The target was the large ribosomal subunit protein uL29c from Bacillariophyta: MSLPQFTDILSLSNVEISKAIIETETKLFNLRFKKATRQNLKSHEIKYAKRELAHLKTLLTLRLENAEQPE

The starting antibody Fv, with its heavy (HC) and light (LC) chains each numbered sequentially, was: VH: QVQLVQSGAEVKKPGASVKVSCKASGYSVRKSQISWVRQAPGQGIEWMGWIISILDTTNYAQKVQGRVTMTTDRSTSTAYMDLRSLRSDDTAVYYCARQKVLGVDDDSGDSALDVWGQGTTVTVSS VL: DVVMTQSPLSLPVTLGQPASISCRSSQSLKYLSFPIGLNWFQQRPGQSPRRLIYKVSNRASGVPDRFSGSGSGTDFTLKISRVEAEDVGFYYCMQHVENPWTFGGGTKVEIK

Modelled complex:
Amino acid sequence: MSLPQFTDILSLSNVEISKAIIETETKLFNLRFKKATRQNLKSHEIKYAKRELAHLKTLLTLRLENAEQPE
Amino acid sequence: QVQLVQSGAEVKKPGASVKVSCKASGYSVRKSQISWVRQAPGQGIEWMGWIISILDTTNYAQKVQGRVTMTTDRSTSTAYMDLRSLRSDDTAVYYCARQKVLGVDDDSGDSALDVWGQGTTVTVSS
Amino acid sequence: DVVMTQSPLSLPVTLGQPASISCRSSQSLKYLSFPIGLNWFQQRPGQSPRRLIYKVSNRASGVPDRFSGSGSGTDFTLKISRVEAEDVGFYYCMQHVENPWTFGGGTKVEIK
Repeated sequence: MSLPQFTDILSLSNVEISKAIIETETKLFNLRFKKATRQNLKSHEIKYAKRELAHLKTLLTLRLENAEQPE
Repeated sequence: QVQLVQSGAEVKKPGASVKVSCKASGYSVRKSQISWVRQAPGQGIEWMGWIISILDTTNYAQKVQGRVTMTTDRSTSTAYMDLRSLRSDDTAVYYCARQKVLGVDDDSGDSALDVWGQGTTVTVSS
Repeated sequence: DVVMTQSPLSLPVTLGQPASISCRSSQSLKYLSFPIGLNWFQQRPGQSPRRLIYKVSNRASGVPDRFSGSGSGTDFTLKISRVEAEDVGFYYCMQHVENPWTFGGGTKVEIK
């Protein structure tokens, strides 16, 4: 599993980004639940999920801000 | 209608440099990822890299790393690909193509390489 | 790097008959639940490539419905239901799920 890159998500539509945010939040919740219940967890999985979520939110914000600014 | 118009054909000697331009109209280069690919005579398509103007970020193919620089000029809505230390195996048709970064429809599909330039022939010969 | 392997490399076809082009990736072309990483391009003789199919199975604007894409995971297919003379040229699959973006080696479609 490789470190998530910001450019991995550029092909997503805004609807797909919104769904991906929900999916990644669910993934992060499940990882935190595994940690809290002492299930097996690779140490980098939570860090990588946080990074994915940050990328998705940043891209959506950029796209929404650009829609409010004429070019 | 969205267009990418590239600069004209170039003939260069080994060791020289070439700078190919790619002017976007109908859609801003600022809102785009611009990818550069090339196609040597009788060969398939080789990815060279991309530039994302709004993020000021580039990614170059390993084979050309260190010899290529990709830039944009937002004021003219133009992307540039500068390839240095030319060799005969750099002879190819060079294409720019875009992907939208901004202004993507809420539920429409992917725009990766949805618009291509007409190509720029670069010939490197002694 | 994700390796994209196309077959066949050359595909002679009789006018009006179907054609099928295969593309295999060295890794799954999926992000989360989204099958988003596979495009098909056509390059007619002397022309720039144009996009035919995006996200595995969606036709780009202006592409005739005789073109269809399918597949999942690592195995993908482009089909032309009835080949026409204008379909001569090269066809490429491409992945853009991860950098570097990679193309298949191409398939030459020609009328026999």

Every structure and effect described here was predicted by computation rather than measured.

## Trial 1: HC Lys31

The substitution was HC Lys31 to Asn, and the predicted verdict was neutral for binding. In CDR-H1, lysine had rested against target Glu71, whereas the shorter asparagine found no lasting partner. That contact apparently mattered little, and the starting design remained the incumbent.

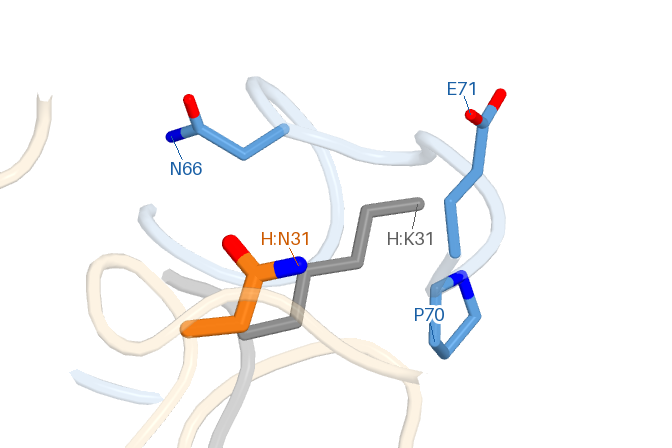
HC Lys31 to Asn, with the old side chain in gray, the new one in orange, and target Asn66, Pro70 and Glu71 in blue. Throughout, dashed lines are the polar contacts of just the one model drawn; the description keeps to bonds found in a majority of the models.

## Trial 2: HC Gln99 and Val104

HC Gln99 to Arg with HC Val104 to Thr, both in CDR-H3, made a binder predicted to be superior to the incumbent. Arginine still lay against target Leu10, but traded glutamine's hydrogen bond to that residue's backbone for one to target Ser11. Threonine kept valine's contact with target Arg63.

Nearby, HC Asp110 gained a hydrogen bond to target Ser11, while HC Asp106 lost its bonds to target Ser13 and Asn14. Both substitutions were carried forward, although this trial could not apportion the credit.

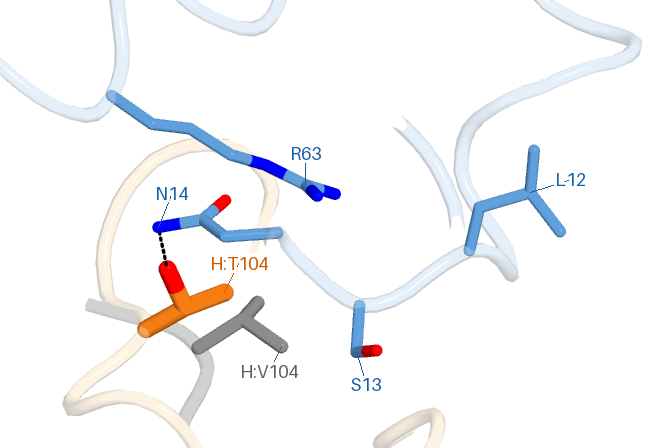
HC Val104 to Thr, with target Leu12, Ser13, Asn14 and Arg63.

## Trial 3: HC Arg99

Relative to the incumbent, returning HC Arg99 to Gln made the modelled interaction weaker. Glutamine touched target Leu10 but offered no hydrogen bond to target Ser11. Because HC Thr104 stayed in place, the reversal isolated arginine's value, which plausibly came from reaching that serine with its long, hydrogen-donating side chain. Arginine was retained.

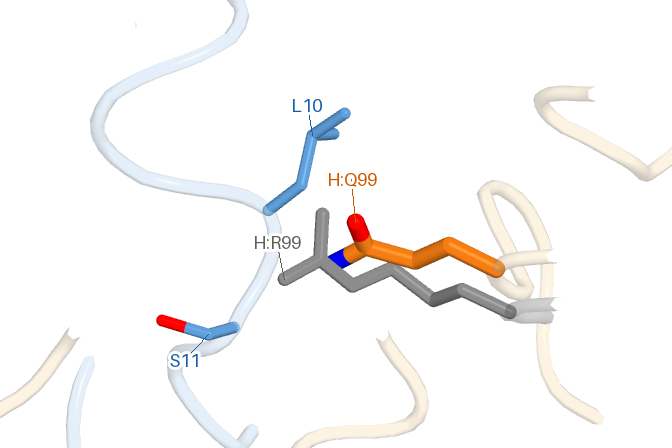
HC Arg99 to Gln, with target Leu10 and Ser11.

## Trial 4: HC Asp106 and Gly109

HC Asp106 to Ile with HC Gly109 to Ala was predicted to disfavor complex formation. The original residues had only grazed target Asn14 and Ser13, respectively, and neither replacement held a contact. HC Lys31 also lost its hold on target Asn66. Removing a charge and a flexible glycine may have reshaped CDR-H3, and the pair was dropped.

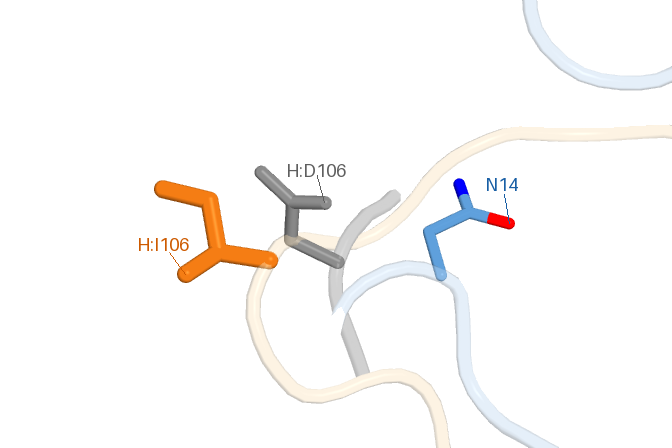
HC Asp106 to Ile, with target Asn14.

## Trial 5: HC Asp110, LC Tyr31 and Phe34

The variant combining HC Asp110 to Arg, LC Tyr31 to Phe and LC Phe34 to His looked, in prediction, like a worse binder than the incumbent. Arginine gave up aspartate's hydrogen bond to target Ser11 and placed a positive charge beside target Arg63.

In CDR-L1, LC Phe31 met target Asp8 instead of Ile9 and Leu12. LC His34 touched target Ile9 and Leu12 and bonded to Glu52, but abandoned target Glu16, Lys19 and Ala20. The pose shifted too, so no single cause could be assigned, and the incumbent stood.

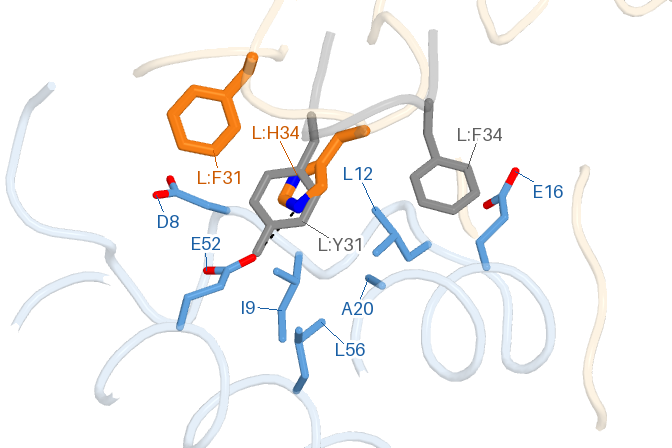
LC Phe34 to His and LC Tyr31 to Phe, with target Asp8, Ile9, Leu12, Glu16, Ala20 and Glu52.

## Trial 6: HC Arg30 and LC Tyr31

For HC Arg30 to Phe with LC Tyr31 to Phe, the computed verdict was neutral for binding. HC position 30 made no stable contact either way. LC Phe31 covered target Ile9 and Leu12 just as tyrosine had, suggesting that the ring mattered more than its hydroxyl on this hydrophobic patch. Neither substitution was kept.

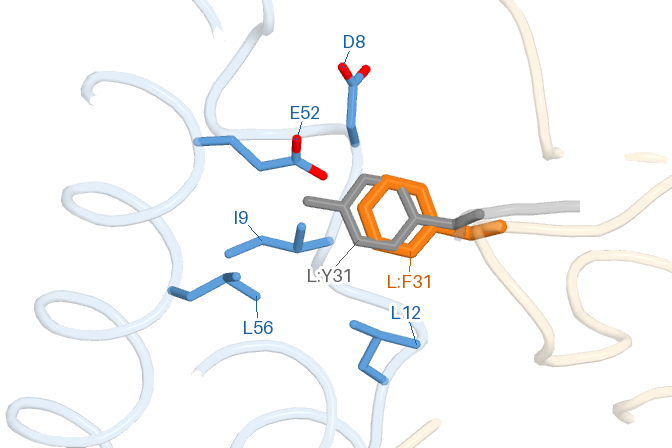
LC Tyr31 to Phe, with target Asp8, Ile9, Leu12, Glu52 and Leu56.

## Trial 7: HC Arg30 and Leu55, LC Val97

HC Arg30 to Tyr, HC Leu55 to Phe and LC Val97 to Leu together made the binder superior in predicted binding. In CDR-H2, leucine had touched only target Phe6, while the larger phenylalanine also reached target Leu62. LC Phe34 added a contact with target Glu23.

The other two substituted positions had no lasting target contact before or after. Broader hydrophobic packing was therefore a plausible explanation, though it was not isolated. All three substitutions entered the incumbent.

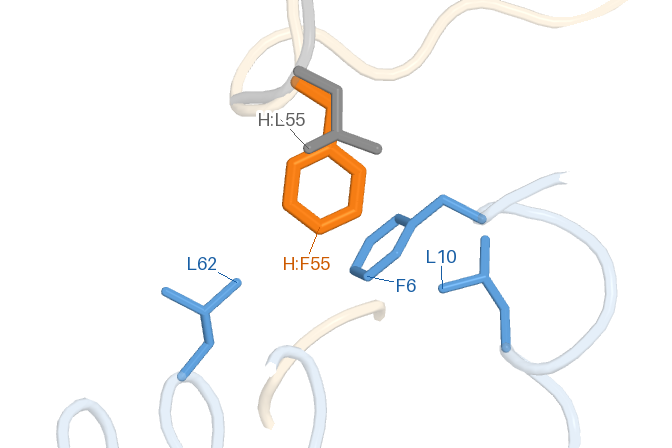
HC Leu55 to Phe, with target Phe6, Leu10 and Leu62.

## Trial 8: HC Asp110

HC Asp110 to His made the computed interaction stronger. Histidine lost the hydrogen bond to target Ser11 but nestled against both Ser11 and Arg63. Its mostly uncharged ring probably bridged them without the repulsion an arginine would bring. New hydrogen bonds also joined the HC Gly103 backbone to target Asn66, and HC Asp105 to the backbone of target Asn14. Histidine was carried forward.

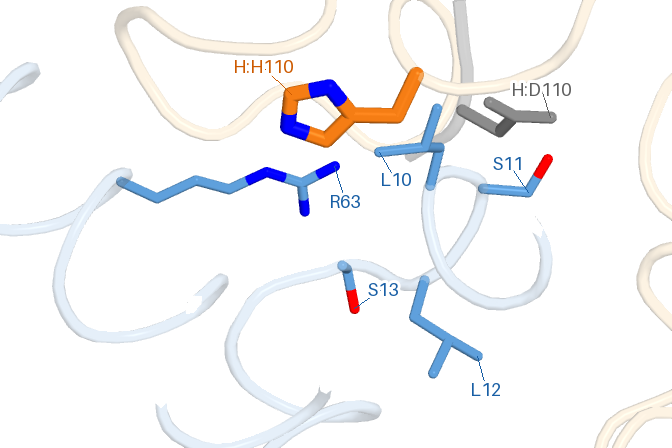
HC Asp110 to His, with target Leu10, Ser11, Leu12, Ser13 and Arg63.

## Trial 9: HC His110, LC Tyr31 and Phe34

HC His110 to Gln, LC Tyr31 to Arg and LC Phe34 to Asp were together predicted to strongly disfavor complex formation. Glutamine kept target Arg63 but lost Ser11, and LC Arg31 exchanged target Leu12 for Asp8.

LC Phe34 had spread across target Leu12, Glu16, Lys19, Ala20 and Glu23. Aspartate instead formed a salt bridge with target Lys19 while sitting near the negatively charged Glu23. One ion pair seemingly could not offset the combined losses, and the set was discarded.

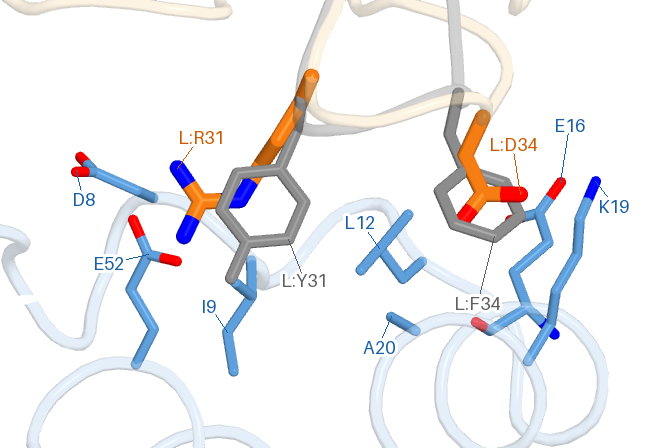
LC Phe34 to Asp and LC Tyr31 to Arg, with target Asp8, Ile9, Leu12, Glu16, Lys19 and Ala20.

## Trial 10: LC Ser33

The LC Ser33 to Arg variant was modelled as a worse binder than the incumbent. A salt bridge replaced serine's hydrogen bond to target Glu23, but LC Phe34 lost contact with that glutamate, and HC Leu102 with target Arg63. Arginine's bulk may have disturbed the packing despite its complementary charge, so serine stayed.

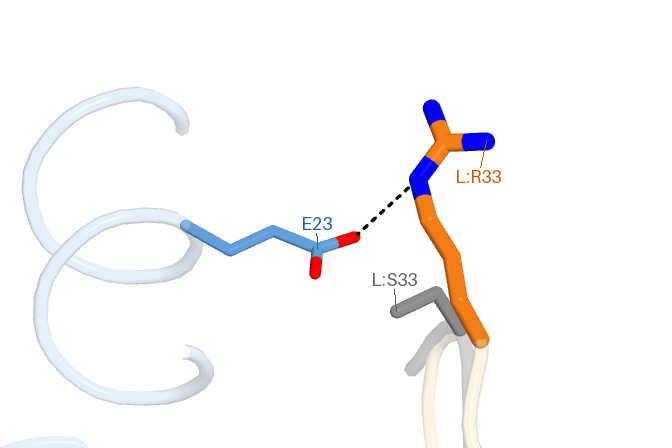
LC Ser33 to Arg, with target Glu23.

## Trial 11: HC His110 and Ala112

The substitutions were HC His110 to Arg and HC Ala112 to Gly, and the predicted effect was destabilizing for binding. Arginine lost target Ser11 and lay against the like-charged target Arg63, which parted from HC Val101 and Leu102. Glycine, like alanine, only brushed target Ser11. Repulsion was a likely cause, though added loop flexibility could have contributed. The incumbent was unchanged.

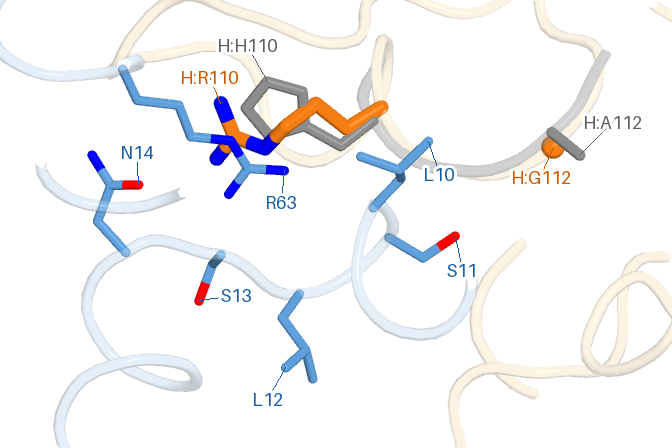
HC His110 to Arg and HC Ala112 to Gly, with target Leu10 through Asn14 and Arg63.

## Trial 12: HC Leu102, Asp105 and Ser111

HC Leu102 to His, HC Asp105 to Thr and HC Ser111 to Tyr gave a binder expected to be far inferior to the incumbent. Histidine kept target Leu62 and Asn66 but lost Arg63, and threonine let go of target Asn14. Hydrogen bonds from HC Lys31 to target Asn66 and from the HC Val101 backbone to target Arg63 also vanished.

Tyrosine, where serine had scarcely reached the target, bonded to target Glu16 and the backbones of Ser11 and Ser13. These gains apparently fell short of the losses, and nothing was kept.

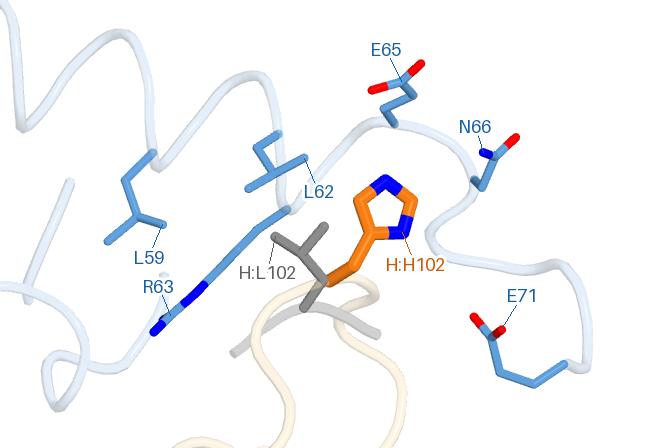
HC Leu102 to His, with target Leu59, Leu62, Arg63 and Asn66.

## Trial 13: HC Arg99 and Val101

HC Arg99 to Val with HC Val101 to Met made the predicted interaction much weaker. The original residues had engaged target Leu10, Ser11 and Arg63, but the variant could not be placed reliably on the target, leaving no new contacts to interpret. The result fitted arginine's earlier value without clearing methionine of a role. Both were rejected.

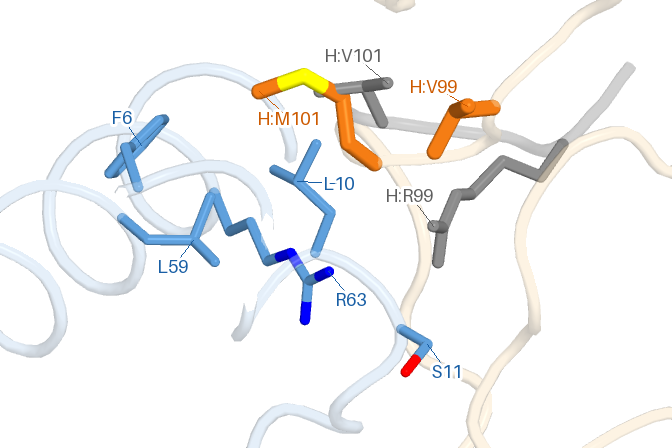
HC Val101 to Met and HC Arg99 to Val, with target Phe6, Leu10, Ser11, Leu59 and Arg63.

## Trial 14: HC His110 and Ala112, LC His96

In the model, HC His110 to Arg, HC Ala112 to Gly and LC His96 to Thr greatly disfavored complex formation. No trustworthy binding arrangement emerged. The HC pair alone had done less harm, which suggested that LC His96 in CDR-L3 mattered, perhaps through its hydrogen bond to target Ser11. The incumbent stood.

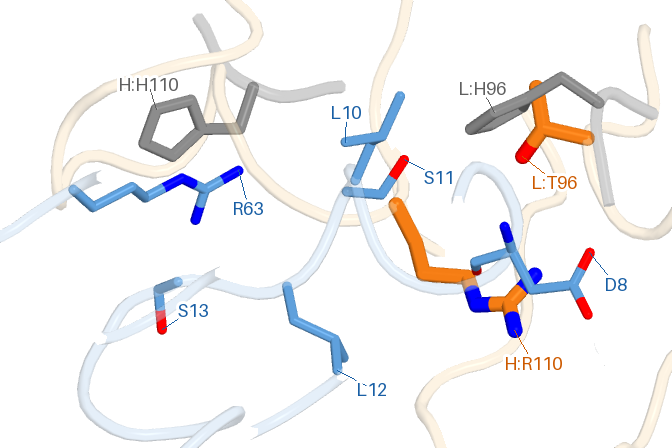
HC His110 to Arg and LC His96 to Thr, laid onto the incumbent's pose, with target Asp8, Leu10 through Ser13 and Arg63.

## Trial 15: LC Ile36

The LC Ile36 to Asn variant looked like a far worse binder in prediction. Isoleucine had pressed against target Ser11 and Leu12, whereas polar asparagine only skimmed them and target Asp8. HC Leu102, HC His110 and LC Phe34 also lost contacts, suggesting that this hydrophobic side chain supported the wider interface. Isoleucine was retained.

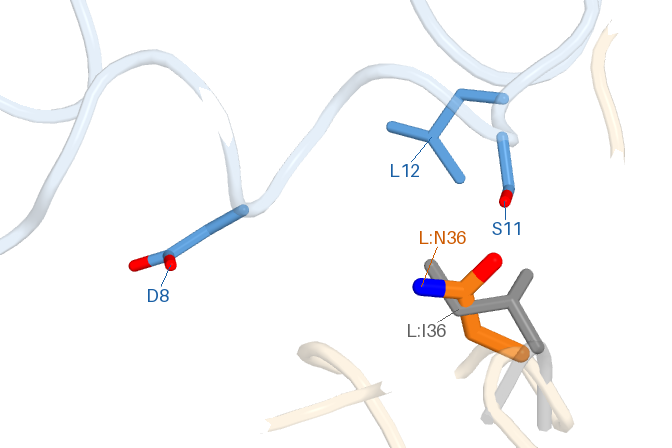
LC Ile36 to Asn, with target Asp8, Ser11 and Leu12.

## The final design

The best design came from trial 8 and was predicted to bind far better than the start. It carried HC Arg30 to Tyr, Leu55 to Phe, Gln99 to Arg, Val104 to Thr and Asp110 to His, plus LC Val97 to Leu.

Its sequence was: VH: QVQLVQSGAEVKKPGASVKVSCKASGYSVYKSQISWVRQAPGQGIEWMGWIISIFDTTNYAQKVQGRVTMTTDRSTSTAYMDLRSLRSDDTAVYYCARRKVLGTDDDSGHSALDVWGQGTTVTVSS VL: DVVMTQSPLSLPVTLGQPASISCRSSQSLKYLSFPIGLNWFQQRPGQSPRRLIYKVSNRASGVPDRFSGSGSGTDFTLKISRVEAEDVGFYYCMQHLENPWTFGGGTKVEIK

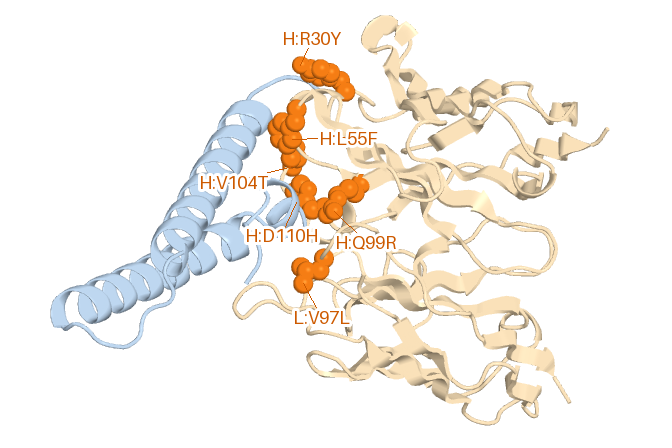
The final complex, with the target in pale blue, the binder in pale orange and the substituted side chains as orange spheres.

The predictions favored a binder that surrounded target Leu10, Ser11 and Leu12. Single substitutions supported a long hydrogen-bond donor at HC Arg99, a mostly neutral ring at HC His110 and a hydrophobe at LC Ile36, along with a small polar residue at LC Ser33 facing target Glu23.

Combined substitutions pointed, less certainly, to aromatic rings at LC Tyr31 and Phe34 over target Ile9, Leu12 and Ala20, and at HC Phe55 against target Phe6 and Leu62. They also favored keeping LC His96 bonded to target Ser11, HC Asp105 bonded to target Asn14, and aliphatic HC Val101 and Leu102 beside target Arg63.

The predictions disfavored variants that put positive charge next to target Arg63, replaced the hydrophobic CDR-L1 contacts with polar groups, or gained hydrogen bonds and salt bridges at the expense of that loop's packing.